# Mutating a minibinder against an HPt domain-containing protein

The target is an HPt domain-containing protein from Gemmatimonadota.

Target sequence: MDLSQYAELFLAESREHLSACNQLLLEWERQPAGLTPVSGLFRAVHTVKGMAATMGYARVTDLAHRMESLLDVLRRGAHPATDQLLQLLFRARDALERAVELSVVGRERELEVAEIVADLEHAALRVAAGKVGTPAEAPSEAGGRSSRRRRRAAWCR

Starting minibinder: DEEEEEEAEELAEKVEELVEKALEAVKEGVSEEVIEEIMDEVFEVFDEVEELEEEVEEEEGSEALEEGIDFLKDILEMIVMVLKRLQERARRR

Predicted structure:
């Protein structure tokens, strides 16, 4: 077996949560005003994020975090499903599944997630501003990338 | 310090054994009684890990040892998530 038992446990449990996400997205598609599917999606992605962080799978953690952020604003605002949001979330779920599978075999560097992460971030901003954004339009940099937004190293310790 | 590292290694072996039991339970679909037995073992090991954690904090243990203990606790929590899912499915039958 090429996987550690820890990675195998992570893979097995993550697949259950991602399968649940697929079913919840289909349910939300059928009932766009339903709050239950969005809450379930948020919890499943939150759990995958936590498990990925434990395993040190940074790309899974980052993608799950971005997806979680979008789901959080949708949940808090009771935002109904739209075709654009559903398409984005199905793409994100698929990307997350690929990220999980590549990470457990040590191939996460092969994953390209910049586009889906940008789309998730753009959608979260548009929903928070009261607009339903299309994830296909990459956000233009509204303030530029300046040194004013220096990241502080979080000294977790 | 060396004694704490040996204890951590013993606990890591117990956690690995519990991971194996959890994976077998996922693959074979075990009874609710077996799930509960594994869960009891998980909580016993979790208590032992917490006792070690307290000893390490009192003795100003190394950062590596503290990180190892945190990892074991996180794995035990993942096992609990797996077992609770299996338990829920068993109760629906």
């Amino acid at each position: 077996m090429d996987l550690s038992q820890y990675a195998e446990l992570f893979l097995a449990e993550s697949r259950e949560h991602l399968s649940a996400c697929n079913q919840l997205l289909l349910e939300w598609e059928r009932q766009p005003a339903g709050l239950t599917p969005v809450s379930g999606l948020f919890r499943a992605v939150h759990t995958v994020k936590g498990m990925a962080a434990t395993m040190g799978y940074a790309r899974v953690t980052d993608l799950a975090h971005r997806m979680e952020s979008l789901l959080d604003v949708l949940r808090r605002g009771a935002h109904p499903a739209t075709d654009q949001l559903l398409q984005l979330l199905f793409r994100a779920r698929d990307a997350l599944e690929r990220a999980v599978e590549l990470s457990v075999v040590g191939r996460e560097r092969e994953l390209e997630v910049a586009e889906i992460v940008a789309d998730l971030e753009h959608a979260a901003l548009r929903v928070a501003a009261g607009k339903v954004g299309t994830p296909a339009e990459a956000p233009s940099e509204a303030g530029g990338r300046s040194s004013r937004r220096r990241r502080r190293a979080a000294w977790c310790r | 310090d060396e004694e704490e590292e040996e204890e951590a290694e013993e606990l890591a072996e117990k956690v690995e054994e519990l991971v194996e039991k959890a994976l077998e339970a996922v693959k074979e679909g075990v009874s609710e009684e077996v799930i509960e037995e594994i869960m009891d073992e998980v909580f016993e090991v979790f208590d032992e890990v917490e006792e070690l954690e307290e000893e390490v904090e009192e003795e100003e243990g190394s950062e590596a040892l503290e990180e190892g203990i945190d990892f074991l606790k996180d794995i035990l929590e993942m096992i609990v998530m797996v077992l609770k899912r299996l338990q829920e499915r068993a109760r629906r039958r």

All structures and binding effects here are computed, and would need confirming by experiment.

## Step 1: positions 75 and 85

The binder's third helix receives phenylalanine in place of Ile75 and glutamine in place of Arg85. Ile75 packs against target Tyr6, while Arg85 forms a salt bridge with target Glu13, lies against Glu16 and hydrogen-bonds to His17.

Predicted binding is far weaker, and no reliable pose emerges. Losing a positive charge beside two glutamates may be costly, but the bulkier ring could also contribute.

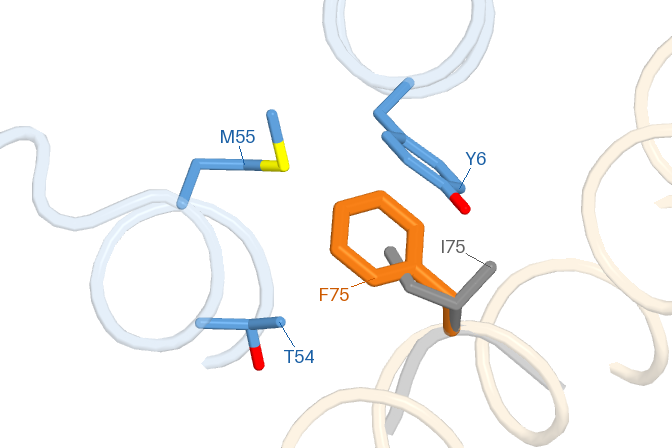
Phenylalanine in place of Ile75, overlaid on the parent's pose near target Tyr6, Thr54 and Met55, with the old side chain gray, the new one orange and target residues blue. Throughout, dashed lines are the polar contacts of just the one model drawn; the text follows the consensus of the predictions, so the two can differ.

## Step 2: position 63

The mutation is aspartate in place of binder Glu63, a third-helix residue with no persistent target contact.

Predicted affinity is essentially unchanged, so the parent sequence stays. Aspartate makes no lasting contact either, and keeps the same charge.

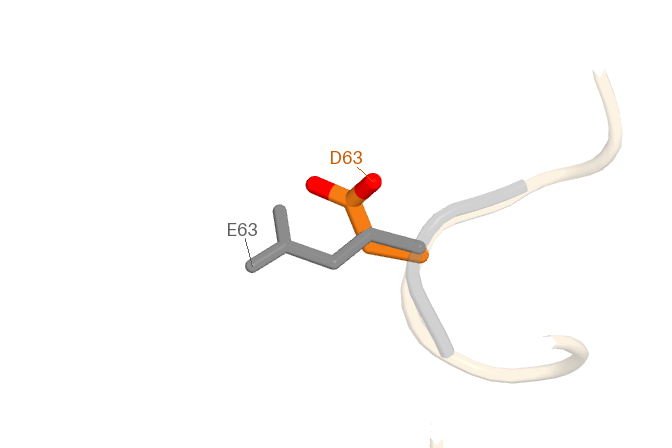
Aspartate in place of Glu63, with no target residue near enough to draw.

## Step 3: position 23

Alanine goes in place of Leu23, which extends from the binder's first helix to target Gln5, Glu8 and Leu9.

The modelled interface deteriorates sharply. Ala23 only grazes those residues, although binder Ala22 now meets target Leu9. A methyl group is probably too small to cover the surface that leucine buries.

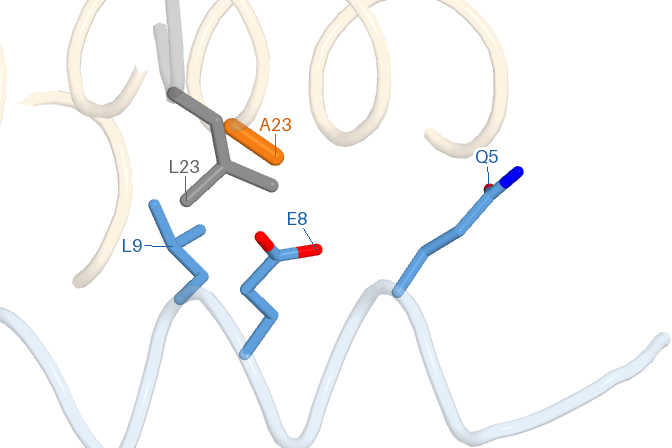
Alanine in place of Leu23, beside target Gln5, Glu8 and Leu9.

## Step 4: position 89

This step puts glutamine in place of binder Arg89, which forms a salt bridge with target Glu16 near the end of the third helix.

The calculation shows no clear preference, and the parent is kept. Gln89 hardly reaches Glu16. The pose shifts, bringing binder Ala22 onto target Leu9 while separating binder Phe71 from target Tyr6 and binder Met78 from Leu9. The salt bridge appears dispensable.

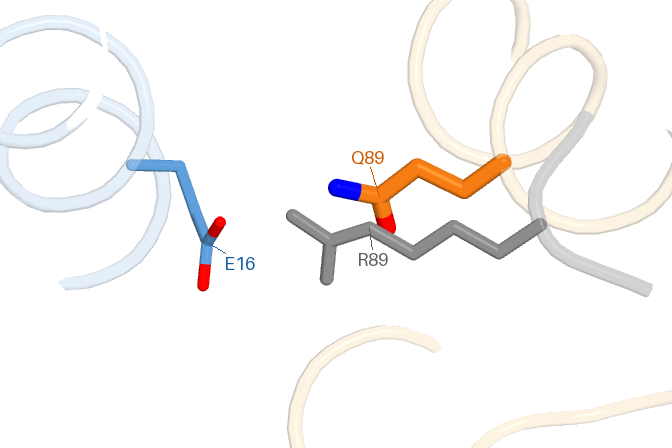
Glutamine in place of Arg89, with target Glu16.

## Step 5: position 19

The first helix takes leucine in place of Val19, a binder residue nestled against target Gln5, Tyr6 and Leu9.

Predicted affinity is lower. Of those partners Leu19 retains only Tyr6, and new contacts from binder Ile75 to target Met1 and binder Met78 to Tyr6 do not compensate. The compact valine seems to fit this space better.

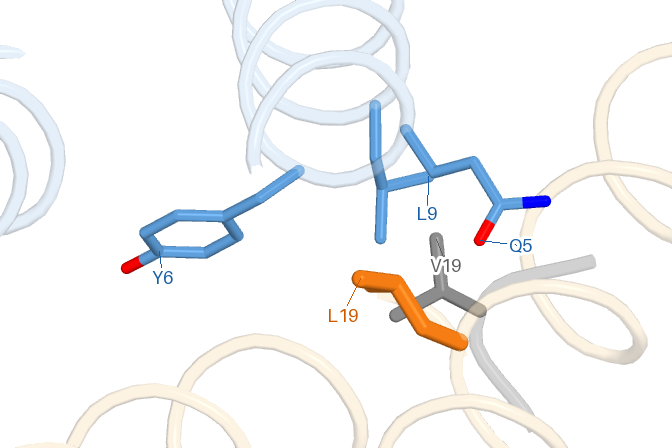
Leucine in place of Val19, near target Gln5, Tyr6 and Leu9.

## Step 6: positions 23 and 75

The binder carries tyrosine in place of Leu23 and leucine in place of Ile75. The original residues cover target Gln5, Glu8 and Leu9, and target Tyr6, respectively.

The pair is strongly disfavored by the calculation. Leu75 keeps Tyr6, but Tyr23 misses Gln5. Binder Ala22 gains target Leu9, while binder Lys27 loses its salt bridge to Glu8 and binder Met78 leaves Leu9 and Phe10. The large ring may disturb neighboring packing, though its effect is not isolated.

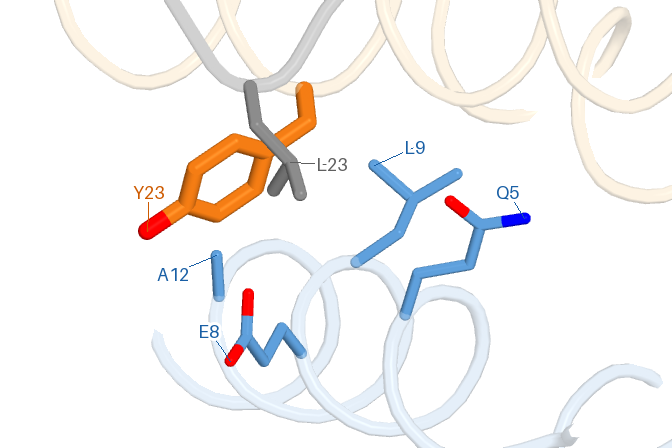
Tyrosine in place of Leu23, among target Gln5, Glu8, Leu9 and Ala12.

## Step 7: positions 75 and 79

Valine in place of Ile75 accompanies tyrosine in place of Ile79, both in the binder's third helix. Ile75 rests on target Tyr6, and Ile79 just brushes target Leu9.

Predicted binding drops steeply, leaving no dependable pose to inspect. Valine might leave a gap, or tyrosine might crowd the interface.

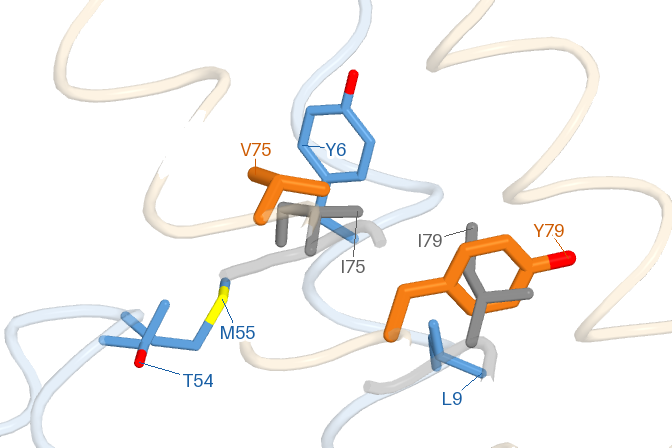
Valine in place of Ile75 and tyrosine in place of Ile79, with target Tyr6, Leu9, Thr54 and Met55.

## Step 8: positions 71 and 81

The third helix gets methionine in place of Phe71 and histidine in place of Met81. Binder Phe71 packs against target Tyr6 and Thr54, and binder Met81 against target Thr47 and Met51.

The calculation heavily disfavors this variant. Met71 turns to target Met1 and Leu3. His81 keeps Thr47 and hydrogen-bonds to target Glu13 and His17, but gives up Met51. The new polar contacts apparently cannot repay the packing lost across the two sites.

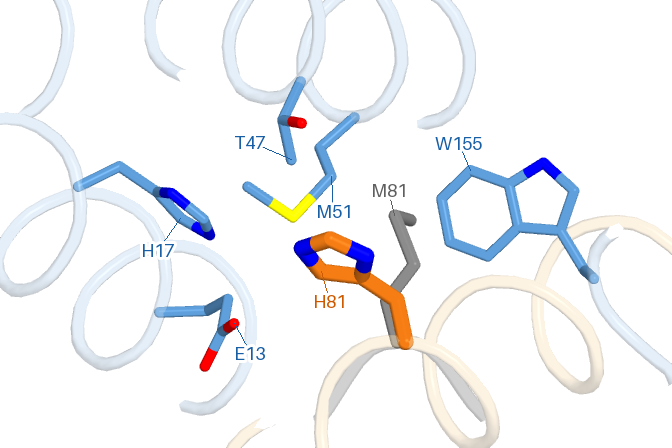
Histidine in place of Met81, with target Glu13, His17, Thr47, Met51 and Trp155.

## Step 9: positions 71 and 85

Here the binder has threonine in place of Phe71 and tyrosine in place of Arg85. Phe71 normally meets target Tyr6 and Thr54, and Arg85 engages target Glu13, Glu16 and His17.

Predicted affinity is much lower, and the binder cannot be placed with confidence. An aromatic contact and a charge pair are removed together, so either could be responsible.

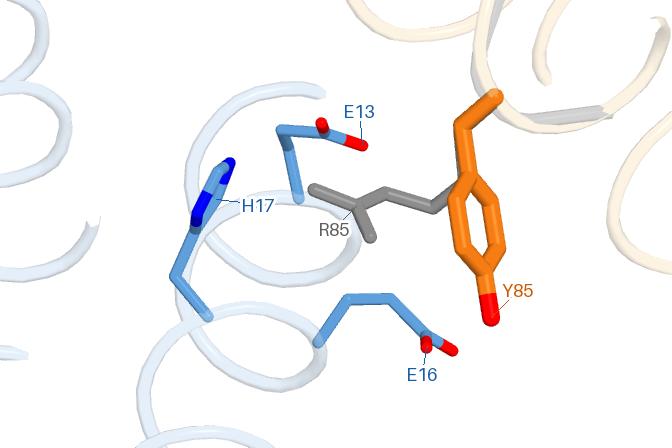
Tyrosine in place of Arg85, overlaid on the parent's pose near target Glu13, Glu16 and His17.

## Step 10: positions 82 and 85

The mutations are isoleucine in place of Val82 and histidine in place of Arg85. Binder Val82 sits against target Leu9 and Glu13, one helical turn from Arg85 and its salt bridge to Glu13.

The modelled interface deteriorates greatly. Ile82 additionally reaches target Met51, and His85 hydrogen-bonds to Glu13 and touches His17, but the salt bridge is gone. As the pose shifts, binder Ala22 gains target Leu9, binder Asp74 stops packing on Thr54, and binder Met78 loses Leu9 and Phe10. Shorter and mostly neutral, histidine is probably a poor substitute for arginine, though the larger isoleucine may matter too.

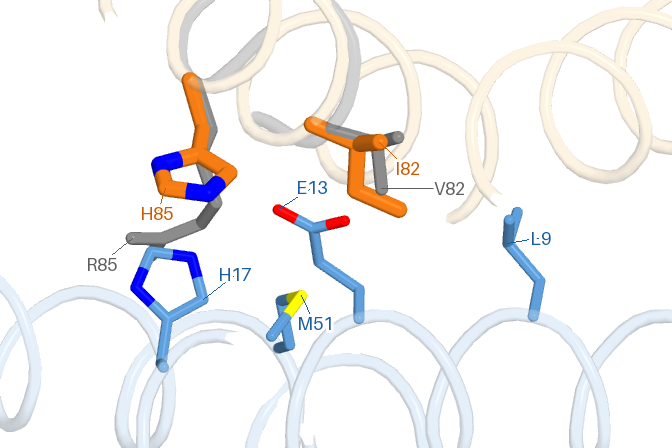
Isoleucine in place of Val82 and histidine in place of Arg85, with target Leu9, Glu13, His17 and Met51.

## Step 11: positions 22 and 23

The binder's first helix receives asparagine in place of Ala22 and valine in place of Leu23. Ala22 skims target Leu9, while Leu23 spans target Gln5, Glu8 and Leu9.

Predicted binding is much weaker. Asn22 packs against Leu9, but Val23 loses Gln5, the pose moves, and binder Met78 parts from target Phe10. Valine's shorter reach and a polar amide beside leucine are both plausible causes.

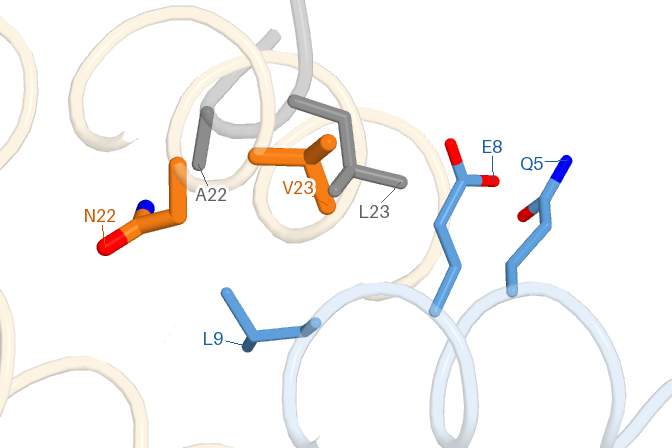
Asparagine in place of Ala22 and valine in place of Leu23, near target Gln5, Glu8 and Leu9.

## Step 12: positions 15 and 71

Threonine in place of Val15 is combined with valine in place of Phe71. Binder Val15, in the first helix, lightly touches target Tyr6, while Phe71 packs against Tyr6 and Thr54.

The combination is disfavored by the calculation. Thr15 has no lasting contact, and Val71 reaches only target Met1. Binder Glu16, Phe43 and Leu72 pick up target Gln5, Trp155 and Met1, respectively, but binder Val19 loses Gln5 and binder Met78 loses Phe10. Less nonpolar cover around Tyr6 may explain the result.

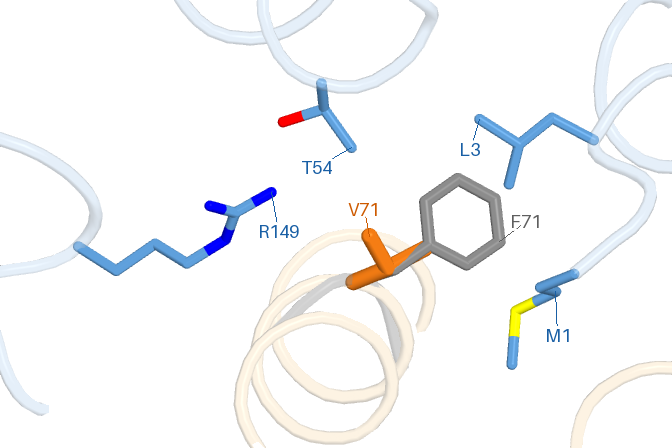
Valine in place of Phe71, with target Met1, Leu3, Thr54 and Arg149.

## Step 13: position 89

Alanine goes in place of binder Arg89, the salt-bridge partner of target Glu16.

Predicted binding holds about level, and the parent stays. Ala89 makes no persistent target contact. Together with step 4, this suggests that the peripheral charge pair contributes little.

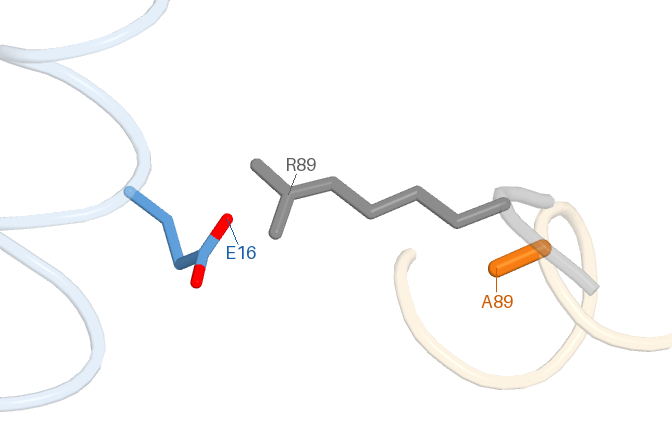
Alanine in place of Arg89, with target Glu16.

## Step 14: position 20

The first helix takes threonine in place of Glu20, a binder residue that touches and hydrogen-bonds to target Gln5.

The modelled interface is about as good as before, so the mutation is not adopted. Thr20 preserves the hydrogen bond without the packing, suggesting that a small polar group suffices.

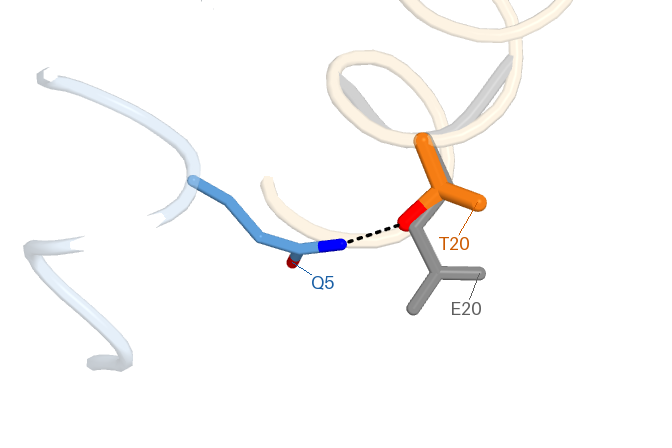
Threonine in place of Glu20, beside target Gln5.

## Step 15: position 82

The third helix takes threonine in place of Val82, a binder residue packed against target Leu9 and Glu13.

Predicted affinity is higher, and this variant becomes the parent sequence. Thr82 trades that packing for a hydrogen bond to Glu13. Threonine has nearly the shape of valine, and its hydroxyl is probably a better neighbor for a carboxylate than a methyl group is.

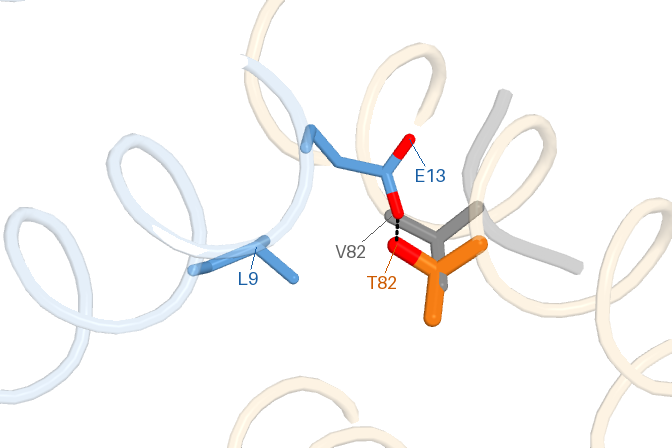
Threonine in place of Val82, with target Leu9 and Glu13.

## Step 16: position 81

The mutation is phenylalanine in place of binder Met81, which lies across target Thr47 and Met51.

Relative to the Thr82 parent, predicted binding is far weaker. Phe81 retains only Thr47. Like histidine in step 8, this ring misses Met51, suggesting that the site needs methionine's flexibility as well as nonpolar character.

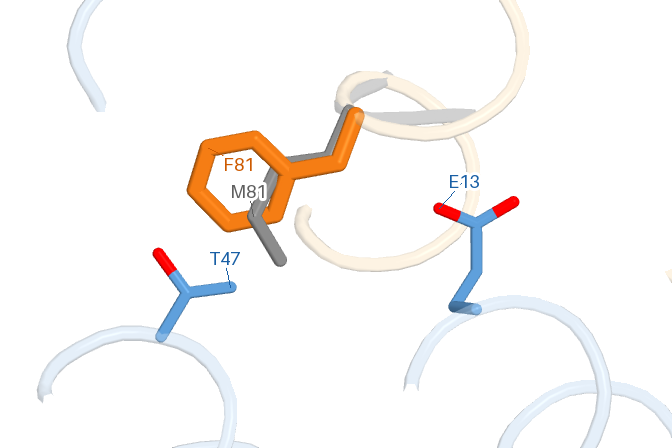
Phenylalanine in place of Met81, near target Glu13 and Thr47.

## Step 17: positions 16 and 20

The binder's first helix carries methionine in place of Glu16 and asparagine in place of Glu20. In the current parent, binder Glu16 hydrogen-bonds to the backbone of target Met1 and packs against Met1 and Tyr6, while Glu20 touches target Gln5.

The modelled interface deteriorates severely. Met16 contacts target Met1 and Leu3, and Asn20 hydrogen-bonds to Gln5. The pose shifts, with binder Phe71 gaining target Leu3 and binder Met78 gaining Tyr6. The lost backbone hydrogen bond may matter, but neither mutation is tested alone.

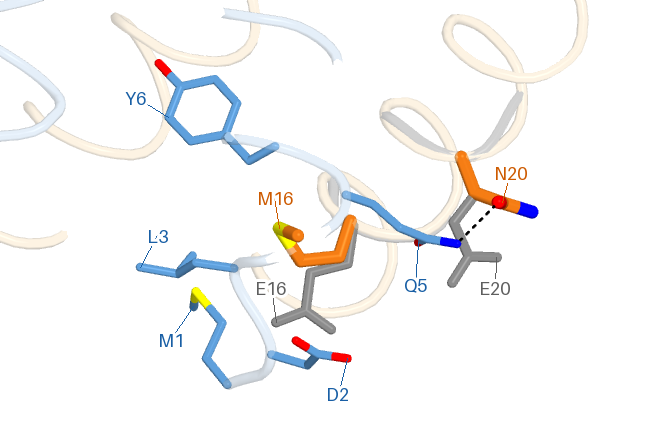
Methionine in place of Glu16 and asparagine in place of Glu20, with target Met1, Asp2, Leu3, Gln5 and Tyr6.

## Step 18: positions 43 and 74

Histidine in place of Phe43 accompanies glycine in place of Asp74. Binder Phe43, in the second helix, has no persistent target contact, while Asp74, in the third, touches and hydrogen-bonds to target Thr54.

The pair is favored by the calculation, and both mutations are carried forward. His43 makes no lasting contact and Gly74 scarcely meets Thr54, but binder Met78 gains target Met55 relative to the parent. Removing a charged side chain may let the nonpolar surfaces settle together, although the contacts do not establish which mutation helps.

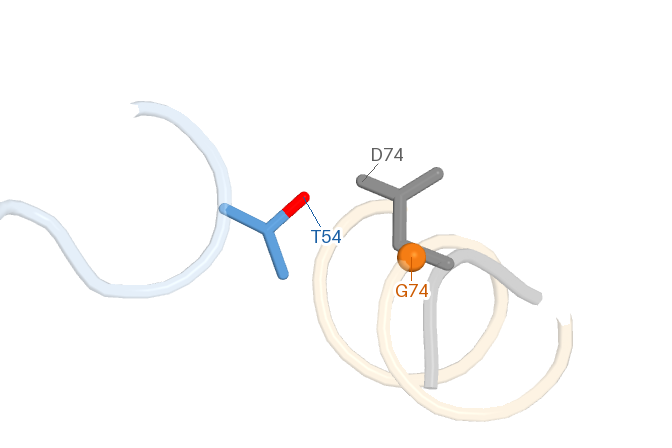
Glycine in place of Asp74, beside target Thr54.

## The resulting design

The best design has histidine in place of Phe43, glycine in place of Asp74 and threonine in place of Val82. Its predicted binding is far stronger than that of the starting minibinder, and its interface is modelled with confidence.

Final sequence: DEEEEEEAEELAEKVEELVEKALEAVKEGVSEEVIEEIMDEVHEVFDEVEELEEEVEEEEGSEALEEGIDFLKGILEMIVMTLKRLQERARRR

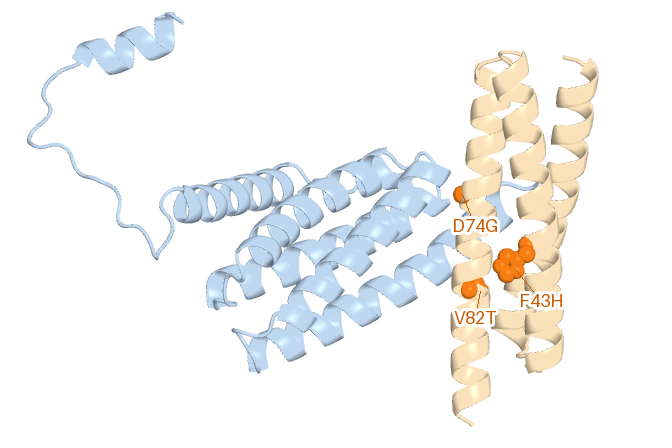
The final complex, with the target pale blue, the binder pale orange and side chains that differ from the start as orange spheres.

## What the predictions favor

The predictions favor closely fitted nonpolar side chains on the binder's first and third helices. Val19 and Leu23 cover the target's Gln5, Tyr6, Glu8 and Leu9, flanked by a salt bridge from binder Lys27 to Glu8. Binder Phe71 and Ile75 also meet Tyr6. Binder Met78, never mutated here, sits centrally against target Leu9, Phe10, Met51, Thr54 and Met55, and the flexible binder Met81 reaches target Thr47 and Met51.

Around target Glu13, the calculation favors a small hydrogen-bond donor at binder position 82. It also appears to favor a long, positive side chain at 85, where arginine pairs with target Glu13 and Glu16 in the final model. Binder positions 20, 63 and 89 tolerate the substitutions tried, and glycine at 74 is favored together with histidine at 43.

The clearest changes to avoid in the binder are lengthening Val19, trimming Leu23 to alanine and placing a rigid ring at 81. Every variant replacing Phe71, Ile75 or Arg85 also has weaker predicted binding, but each carries a second mutation, so the case for keeping those residues is less direct.